Substitutions in a nanobody against primosomal replication protein N

The target is primosomal replication protein N from Betaproteobacteria: MLDGELVELDTLRYTPAGVARIALKIRHTSTQQEAGVERKVQCDIPALALGVAAKQASEMQVGQRVRVEGFLAQRSLRITQLVLHINNIILG

The starting nanobody, numbered sequentially along its chain, is: DVQLQESGGGLVQAGGSLRLSCAASGSISSFLVTGWWRQAPGKEREFVARIERGEPPILADSVKGRFTISIDSAENTLALQMNRLKPEDTAVYYCFAAGLDEYWGQGTQVTVSS

In silico complex, binder last:
């Protein structure tokens, strides 16, 4: 589960098979322990949603807070950049 | 990679039934979307039916009430039951399985004679 702010939201697109797809970016901020010291961290996480999750994300707006469930994986078999693959996204 | 193979096509009289099957080399239920498209001679490929994980099946208006799509997890197959077939249903039927990547079968011919 990842909480964050929606900072980028691309146009909803459809694959040749008709599967909905949308790319977005989520800004995450948290406080972490590192070697016994508290550290604030912020990162902008590129994310990809498919199907129902893509349609739901497409109805959101940049600046909204979101909760996301998903997993990290390469963007594709050839592109090694890690992205968050979204299984579920809701406002909150 | 996932390989898909259709079976069950053939020649049938109008009003008849056929059941298409699509076997997958990987678990078919692990895909976000599985379904069927068809292509008649001289026409563009046309959506027929799909199952998206966690959602009710979706069928094209032209086949609603006549076709049923299902997944048999035990057999690891996607099925398309086609009832009350019409000559207009004549086409090559392709199964697909999709998520981040998309996989397509080779196609199976369905011919409906009048």

All structures and effects described come from a prediction model, not from measurement, and may not reflect real binding.

The first variant combines L32→W in CDR1 with E55→W in CDR2. Neither old residue has known contacts, because the starting design cannot be placed reliably on the target. The variant is predicted to underperform the start, which remains the working design. The two large aromatic side chains leave the placement uncertain.

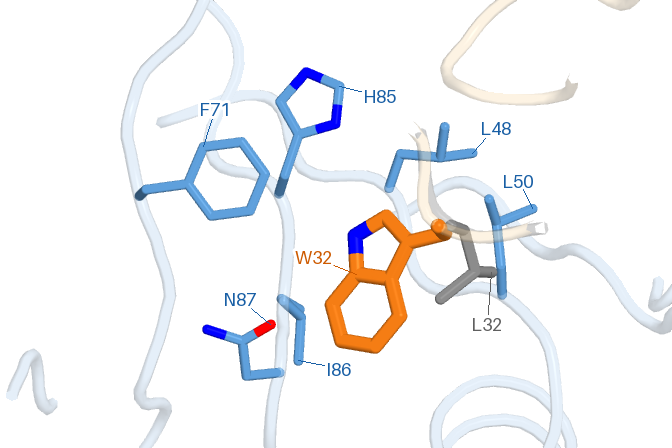
L32→W near target L48, L50, F71 and H85, with the old binder laid onto the new pose, the old side chain gray, the new one orange and target residues blue. Only one of the repeated predictions is pictured each time, with dashes for its possible hydrogen bonds; the text counts only contacts that most of the models share.

E52→F replaces a CDR2 acid, also without assignable contacts, with an aromatic ring. With this substitution, the modelled binder ends up binding worse. No reliable pose emerges to explain why.

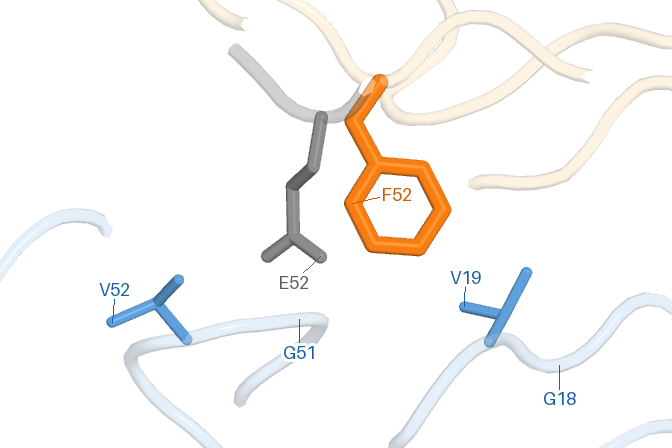
E52→F near target G18, V19, G51 and V52.

The next variant joins E55→Y with L100→T and E102→D in CDR3, all at positions with no established partners. The set is predicted to be affinity-reducing. The complex remains ill defined, and the three effects cannot be separated.

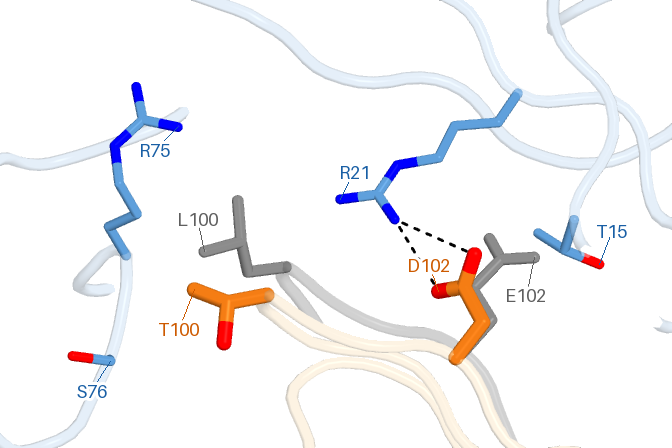
L100→T and E102→D near target T15, R21, R75 and S76, with the old binder laid onto the new pose.

G99→V and D101→Y enlarge two CDR3 residues whose contacts are likewise unknown. Compared with the working design, the pair is predicted to reduce affinity. The added bulk does not settle the nanobody on a site.

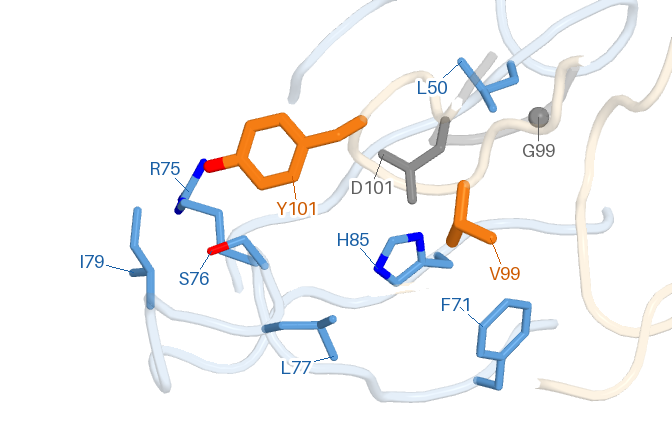
G99→V and D101→Y near target L50, F71, R75, S76 and H85.

L100→R puts a positive charge in place of a CDR3 leucine with no defined partner. This variant's computed binding falls short of the working design's. Its pose is too uncertain to suggest a cause.

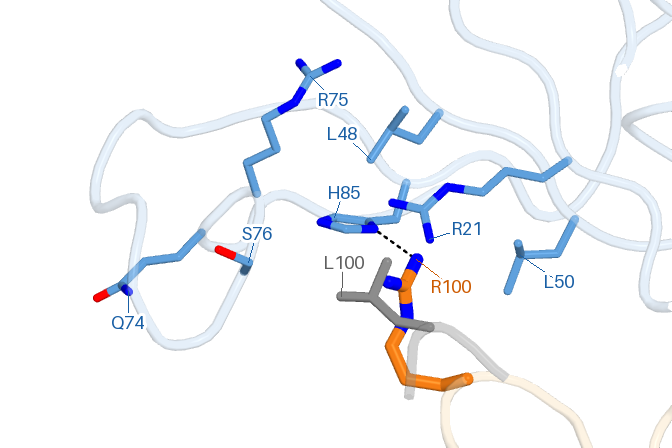
L100→R near target R21, L48, R75 and H85.

L32→G removes a side chain and L100→I moves a branch point toward the backbone, again with no known contacts at stake. The binder is expected to end up binding worse. No dependable interface appears.

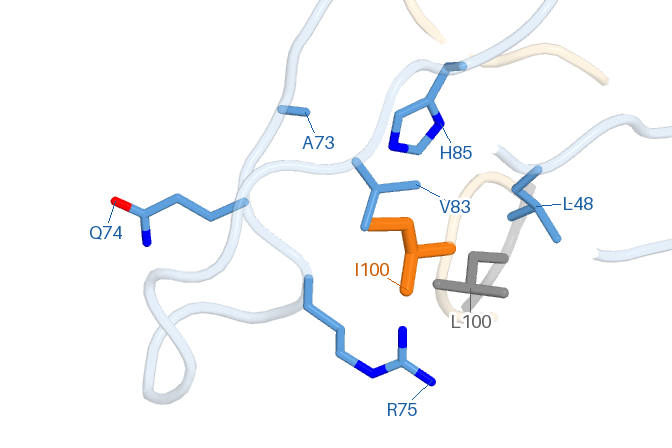
L100→I near target L48, A73, R75, V83 and H85, with the old binder laid onto the new pose.

L32→W is next paired with R50→W in CDR2, where the arginine also has no assigned partner. The predicted effect is affinity-reducing. The placement stays unresolved, and the starting sequence is still the working design.

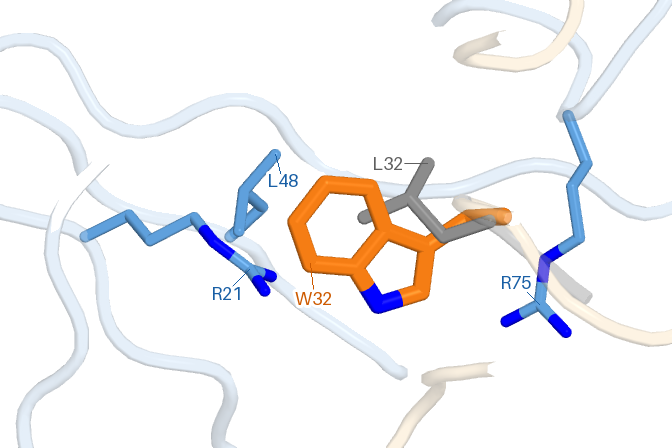
L32→W near target R21, L48 and R75, with the old binder laid onto the new pose.

A98→I and L100→F enlarge two hydrophobic CDR3 residues that so far lack defined contacts. Compared with the working design, they are predicted to enhance affinity greatly, and both are carried forward. The nanobody now adopts a well-defined pose. I98 rests against target V19 and L50, while F100 lies against target R75 and V83 and forms a backbone hydrogen bond to target R21. The larger side chains probably anchor the loop by covering nonpolar surface, which can include the hydrocarbon stem of an arginine. Neither substitution is tested alone, so the credit belongs to the pair.

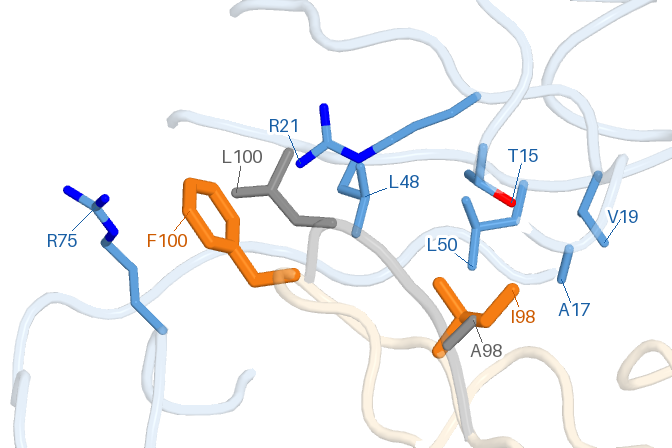
A98→I and L100→F near target V19, R21, L48, L50 and R75, with the old binder laid onto the new pose.

E55→Y is now made alone, replacing a glutamate that sits against V52 in a target helix. The variant's predicted binding outperforms that of the working design, which it replaces. Y55 keeps the V52 contact and adds hydrogen bonds to target Q56 and the backbone of target N87, while binder L32 also reaches N87. A ring with a polar tip plausibly suits this mixed surface. The same substitution belonged to an earlier unfavorable set, which shows how little a combined result can say about one member.

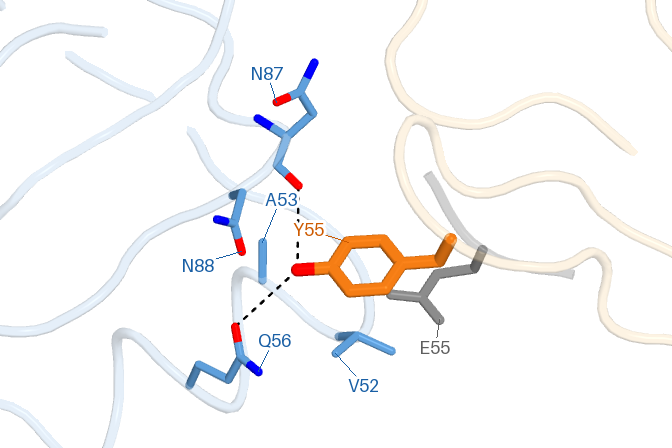
E55→Y near target V52, Q56 and N87.

S29→D and S30→G in CDR1 are combined with Y55→H. Both serines graze target F71, S30 also brushes target H85, and Y55 has the contacts just described. The modelled binder ends up binding better, and all three substitutions enter the working design. H55 retains V52 and the N87 backbone bond but gives up Q56. D29 and G30 only skim F71, and binder L32 and R53 lose their close contact with N87. These contacts do not explain the gain, although they suggest that the Q56 bond is dispensable.

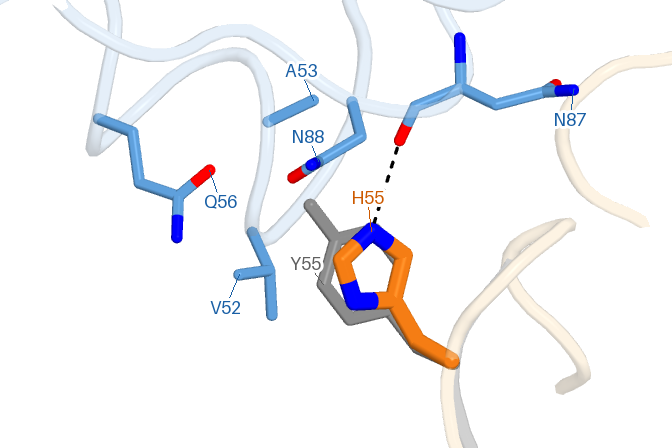
Y55→H near target V52, Q56 and N87.

I98→L and G99→V alter adjacent CDR3 positions. I98 lies against target V19 and L50, and G99 lightly touches target L48, L50 and H85. The pair is predicted to be strongly affinity-reducing and is not kept. The defined pose is lost. Leucine may fit less well than the β-branched isoleucine, or valine may crowd a spot where glycine lets the loop approach the target.

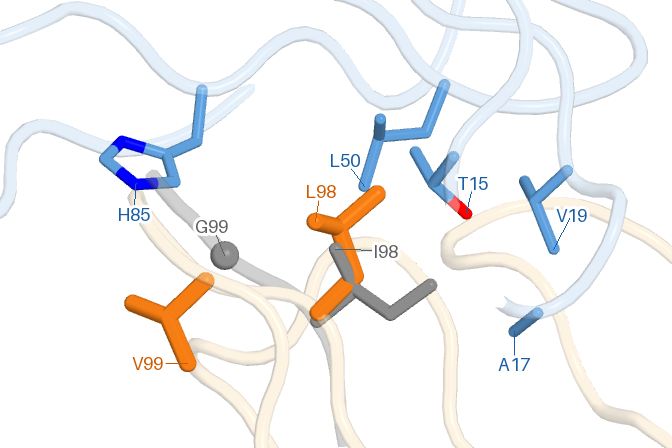
I98→L and G99→V near target V19, L50 and H85, with the variant laid onto the earlier design's pose.

R53→S shortens a CDR2 residue in marginal contact with target N87, and F100→W enlarges the ring that meets target R21, R75 and V83. Compared with the working design, the pair is predicted to enhance affinity, and it is carried forward. W100 keeps those contacts and adds target L48. S53 only grazes target F71 and N87, while binder L32 gains contact with target A49 and N87. The broader indole probably covers the nonpolar patch more fully, though a contribution from removing the arginine cannot be excluded.

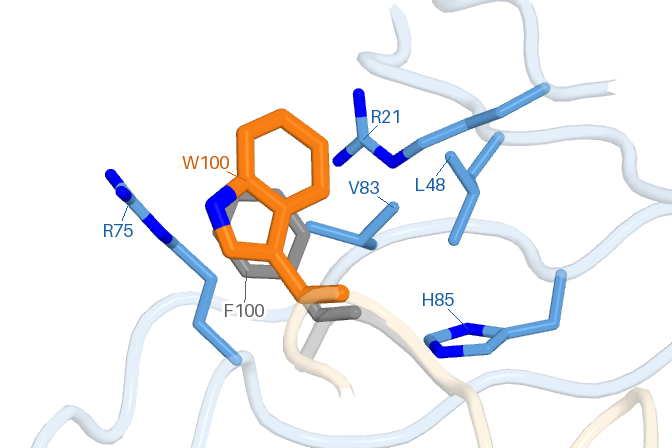
F100→W near target R21, L48, R75 and V83.

The next variant carries G30→S, I98→A and E102→D. G30 skims target F71, A73 and H85, and I98 covers target V19 and L50. E102 lies along target P16 and A17 and hydrogen-bonds to target T15 and the A17 backbone. The variant's predicted binding falls far below the working design's. S30 behaves like the glycine, but A98 hardly reaches L50 and D102 loses both hydrogen bonds. Binder framework residues W37 and R45 also lose their bonds to the target backbone at A17 and P16, and binder L32 loses N87. The two shortened CDR3 side chains probably no longer span the distance to their partners.

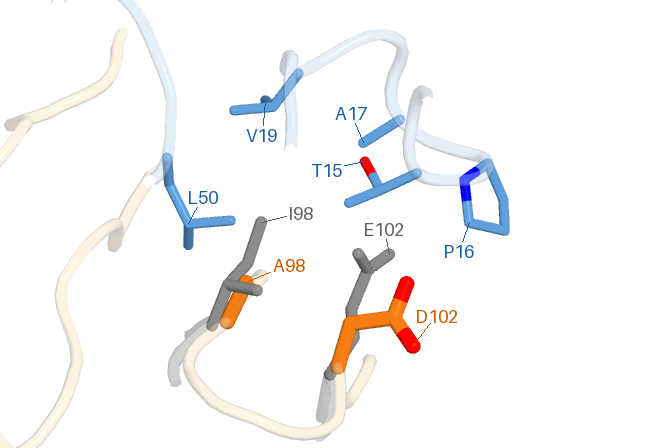
I98→A and E102→D near target T15, P16, A17, V19 and L50.

G26→I, G54→S and D101→S change one position in each CDR. The old residues make only glancing contacts, with target L77, N87, and R75 and S76, respectively. The modelled binder ends up binding about as well as before, so the working design stands. I26 settles against L77, S54 hydrogen-bonds to N87, and binder H55 gains a bond to target N88. However, S101 has no persistent contact and binder L32 loses N87. The gains and losses may cancel, or these peripheral contacts may simply contribute little.

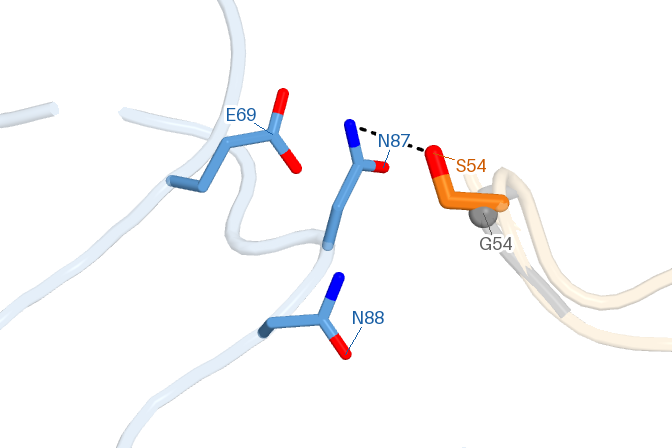
G54→S near target E69, N87 and N88.

I98→L is next combined with E102→Y, changing both the residue on target V19 and L50 and the one that grips target T15 to A17. The predicted effect is strongly affinity-reducing. The nanobody can no longer be placed with confidence. Tyrosine is unlikely to reproduce the hydrogen bonds of a carboxylate, but I98→L is common to both variants that have lost the pose so far, so either substitution could be responsible.

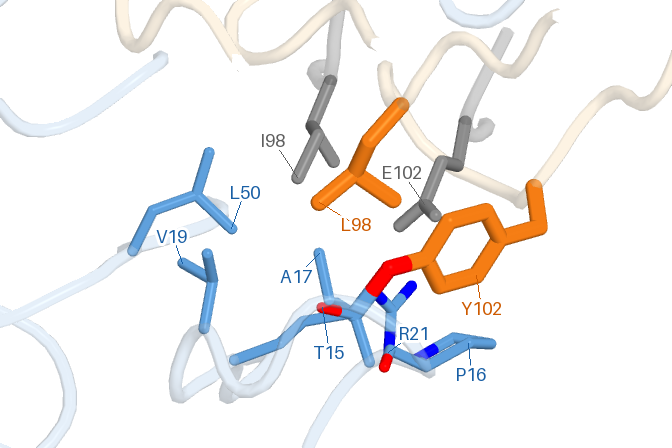
I98→L and E102→Y near target T15, P16, A17, V19 and L50.

G30→S alone restores the original serine where glycine brushes target F71, A73 and H85. Compared with the working design, it is predicted to preserve affinity, and G30 stays. Serine makes the same faint contacts. This suggests that the large loss in the earlier variant containing G30→S comes from I98→A, E102→D or both.

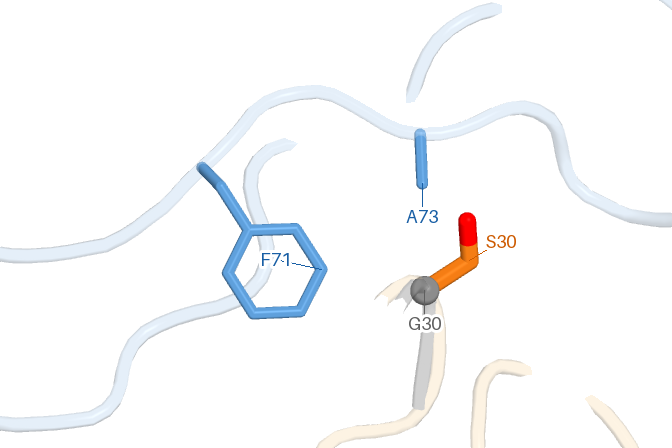
G30→S near target F71 and A73.

F31→L replaces a CDR1 ring that has only slight contact with target F71. The variant is predicted to underperform the working design. L31 still grazes F71, but its neighbor L32 loses contact with target A49 and N87. The effect therefore appears indirect, with the phenylalanine perhaps holding CDR1 in a shape that presents L32 to the target.

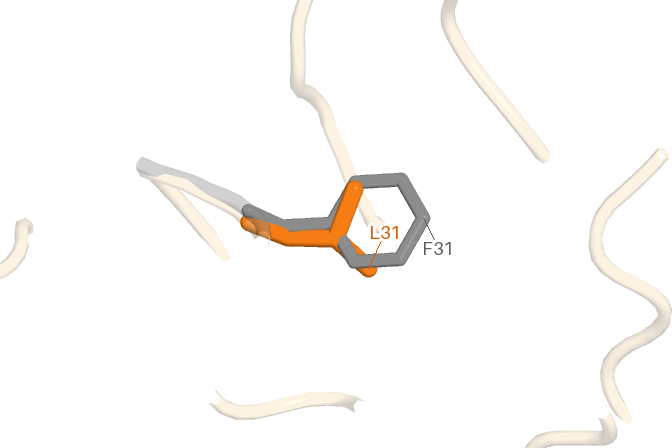
F31→L, with no target residue close enough to be drawn.

G26→L is paired with F96→H at the base of CDR3. G26 skims target L77, and F96 rests on target A17. The binder is expected to end up binding far worse. The pose becomes uncertain. A smaller, more polar ring may be a poor partner for the alanine methyl group, although the effect of L26 is not separated out.

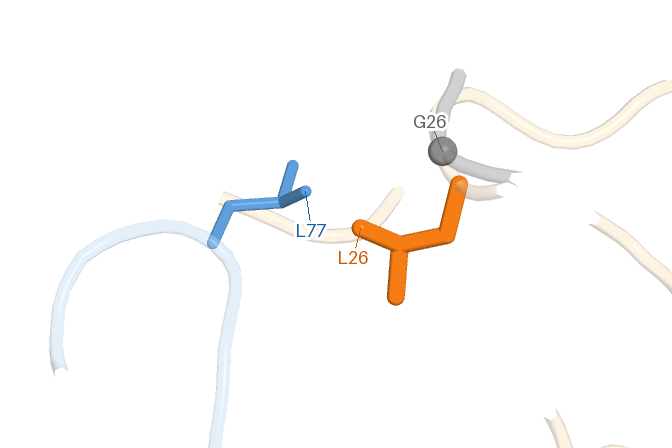
G26→L near target L77, with the variant laid onto the earlier design's pose.

F96→H is then combined with G26→A and Y103→H. F96 again starts against target A17, while G26 and the CDR3 residue Y103 lightly touch target L77 and S76, respectively. The set is predicted to be strongly affinity-reducing. A26 still grazes L77, H96 hardly reaches A17, and H103 has no lasting contact. Binder V33 loses target V19, and W37 and R45 lose their bonds to the target backbone. F96→H is the likeliest cause, because it occurs in both of these large losses, whereas isoleucine at position 26 was tolerated in another combination. It is never tested alone, however.

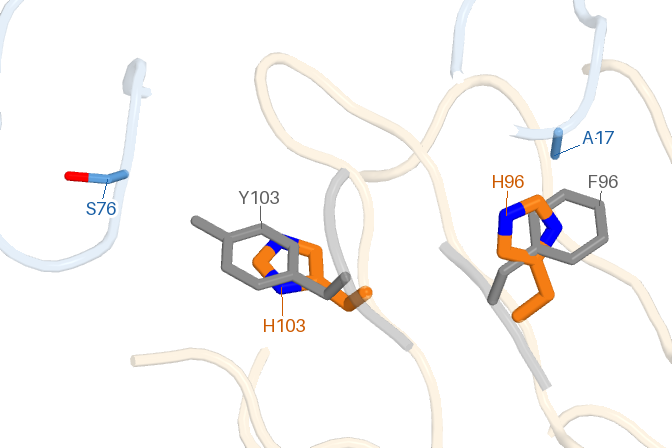
F96→H and Y103→H near target A17 and S76.

The best design overall is the one obtained with R53→S and F100→W. It differs from the start by S29→D, S30→G, R53→S, E55→H, A98→I and L100→W, has a confidently modelled interface, and is predicted to bind far better.

Its sequence is: DVQLQESGGGLVQAGGSLRLSCAASGSIDGFLVTGWWRQAPGKEREFVARIESGHPPILADSVKGRFTISIDSAENTLALQMNRLKPEDTAVYYCFAIGWDEYWGQGTQVTVSS

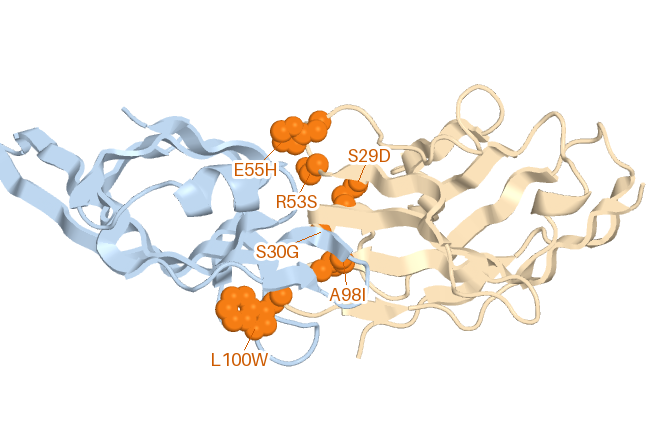
The whole final complex, with the target pale blue, the binder pale orange and the side chains that differ from the start as orange spheres.

For this target, the predictions favor a hydrophobic CDR3 against the exposed strands, with isoleucine at binder position 98 on target V19 and L50 and a large aromatic residue at 100 on target L48, R75 and V83. Binder L32 and V33 extend this nonpolar surface, apparently with support from F31. The target loop at P16 and A17 is held by binder F96, W37, R45 and W104 and by E102, which seems to need both its length and its carboxylate. At the edges, a ring capable of hydrogen bonding at binder position 55, histidine or tyrosine, suits target V52 and the N87 backbone, while binder D1 and V2 meet the target loop at S76 and L77.

The predictions disfavor leucine at binder position 31. They also disfavor combinations that shrink or reshape I98, enlarge G99, shorten or replace E102, or make F96 polar, although none of these is isolated. Glycine and serine serve about equally at position 30, and extra peripheral contacts from positions 26 and 54 bring no expected gain in the combination tested.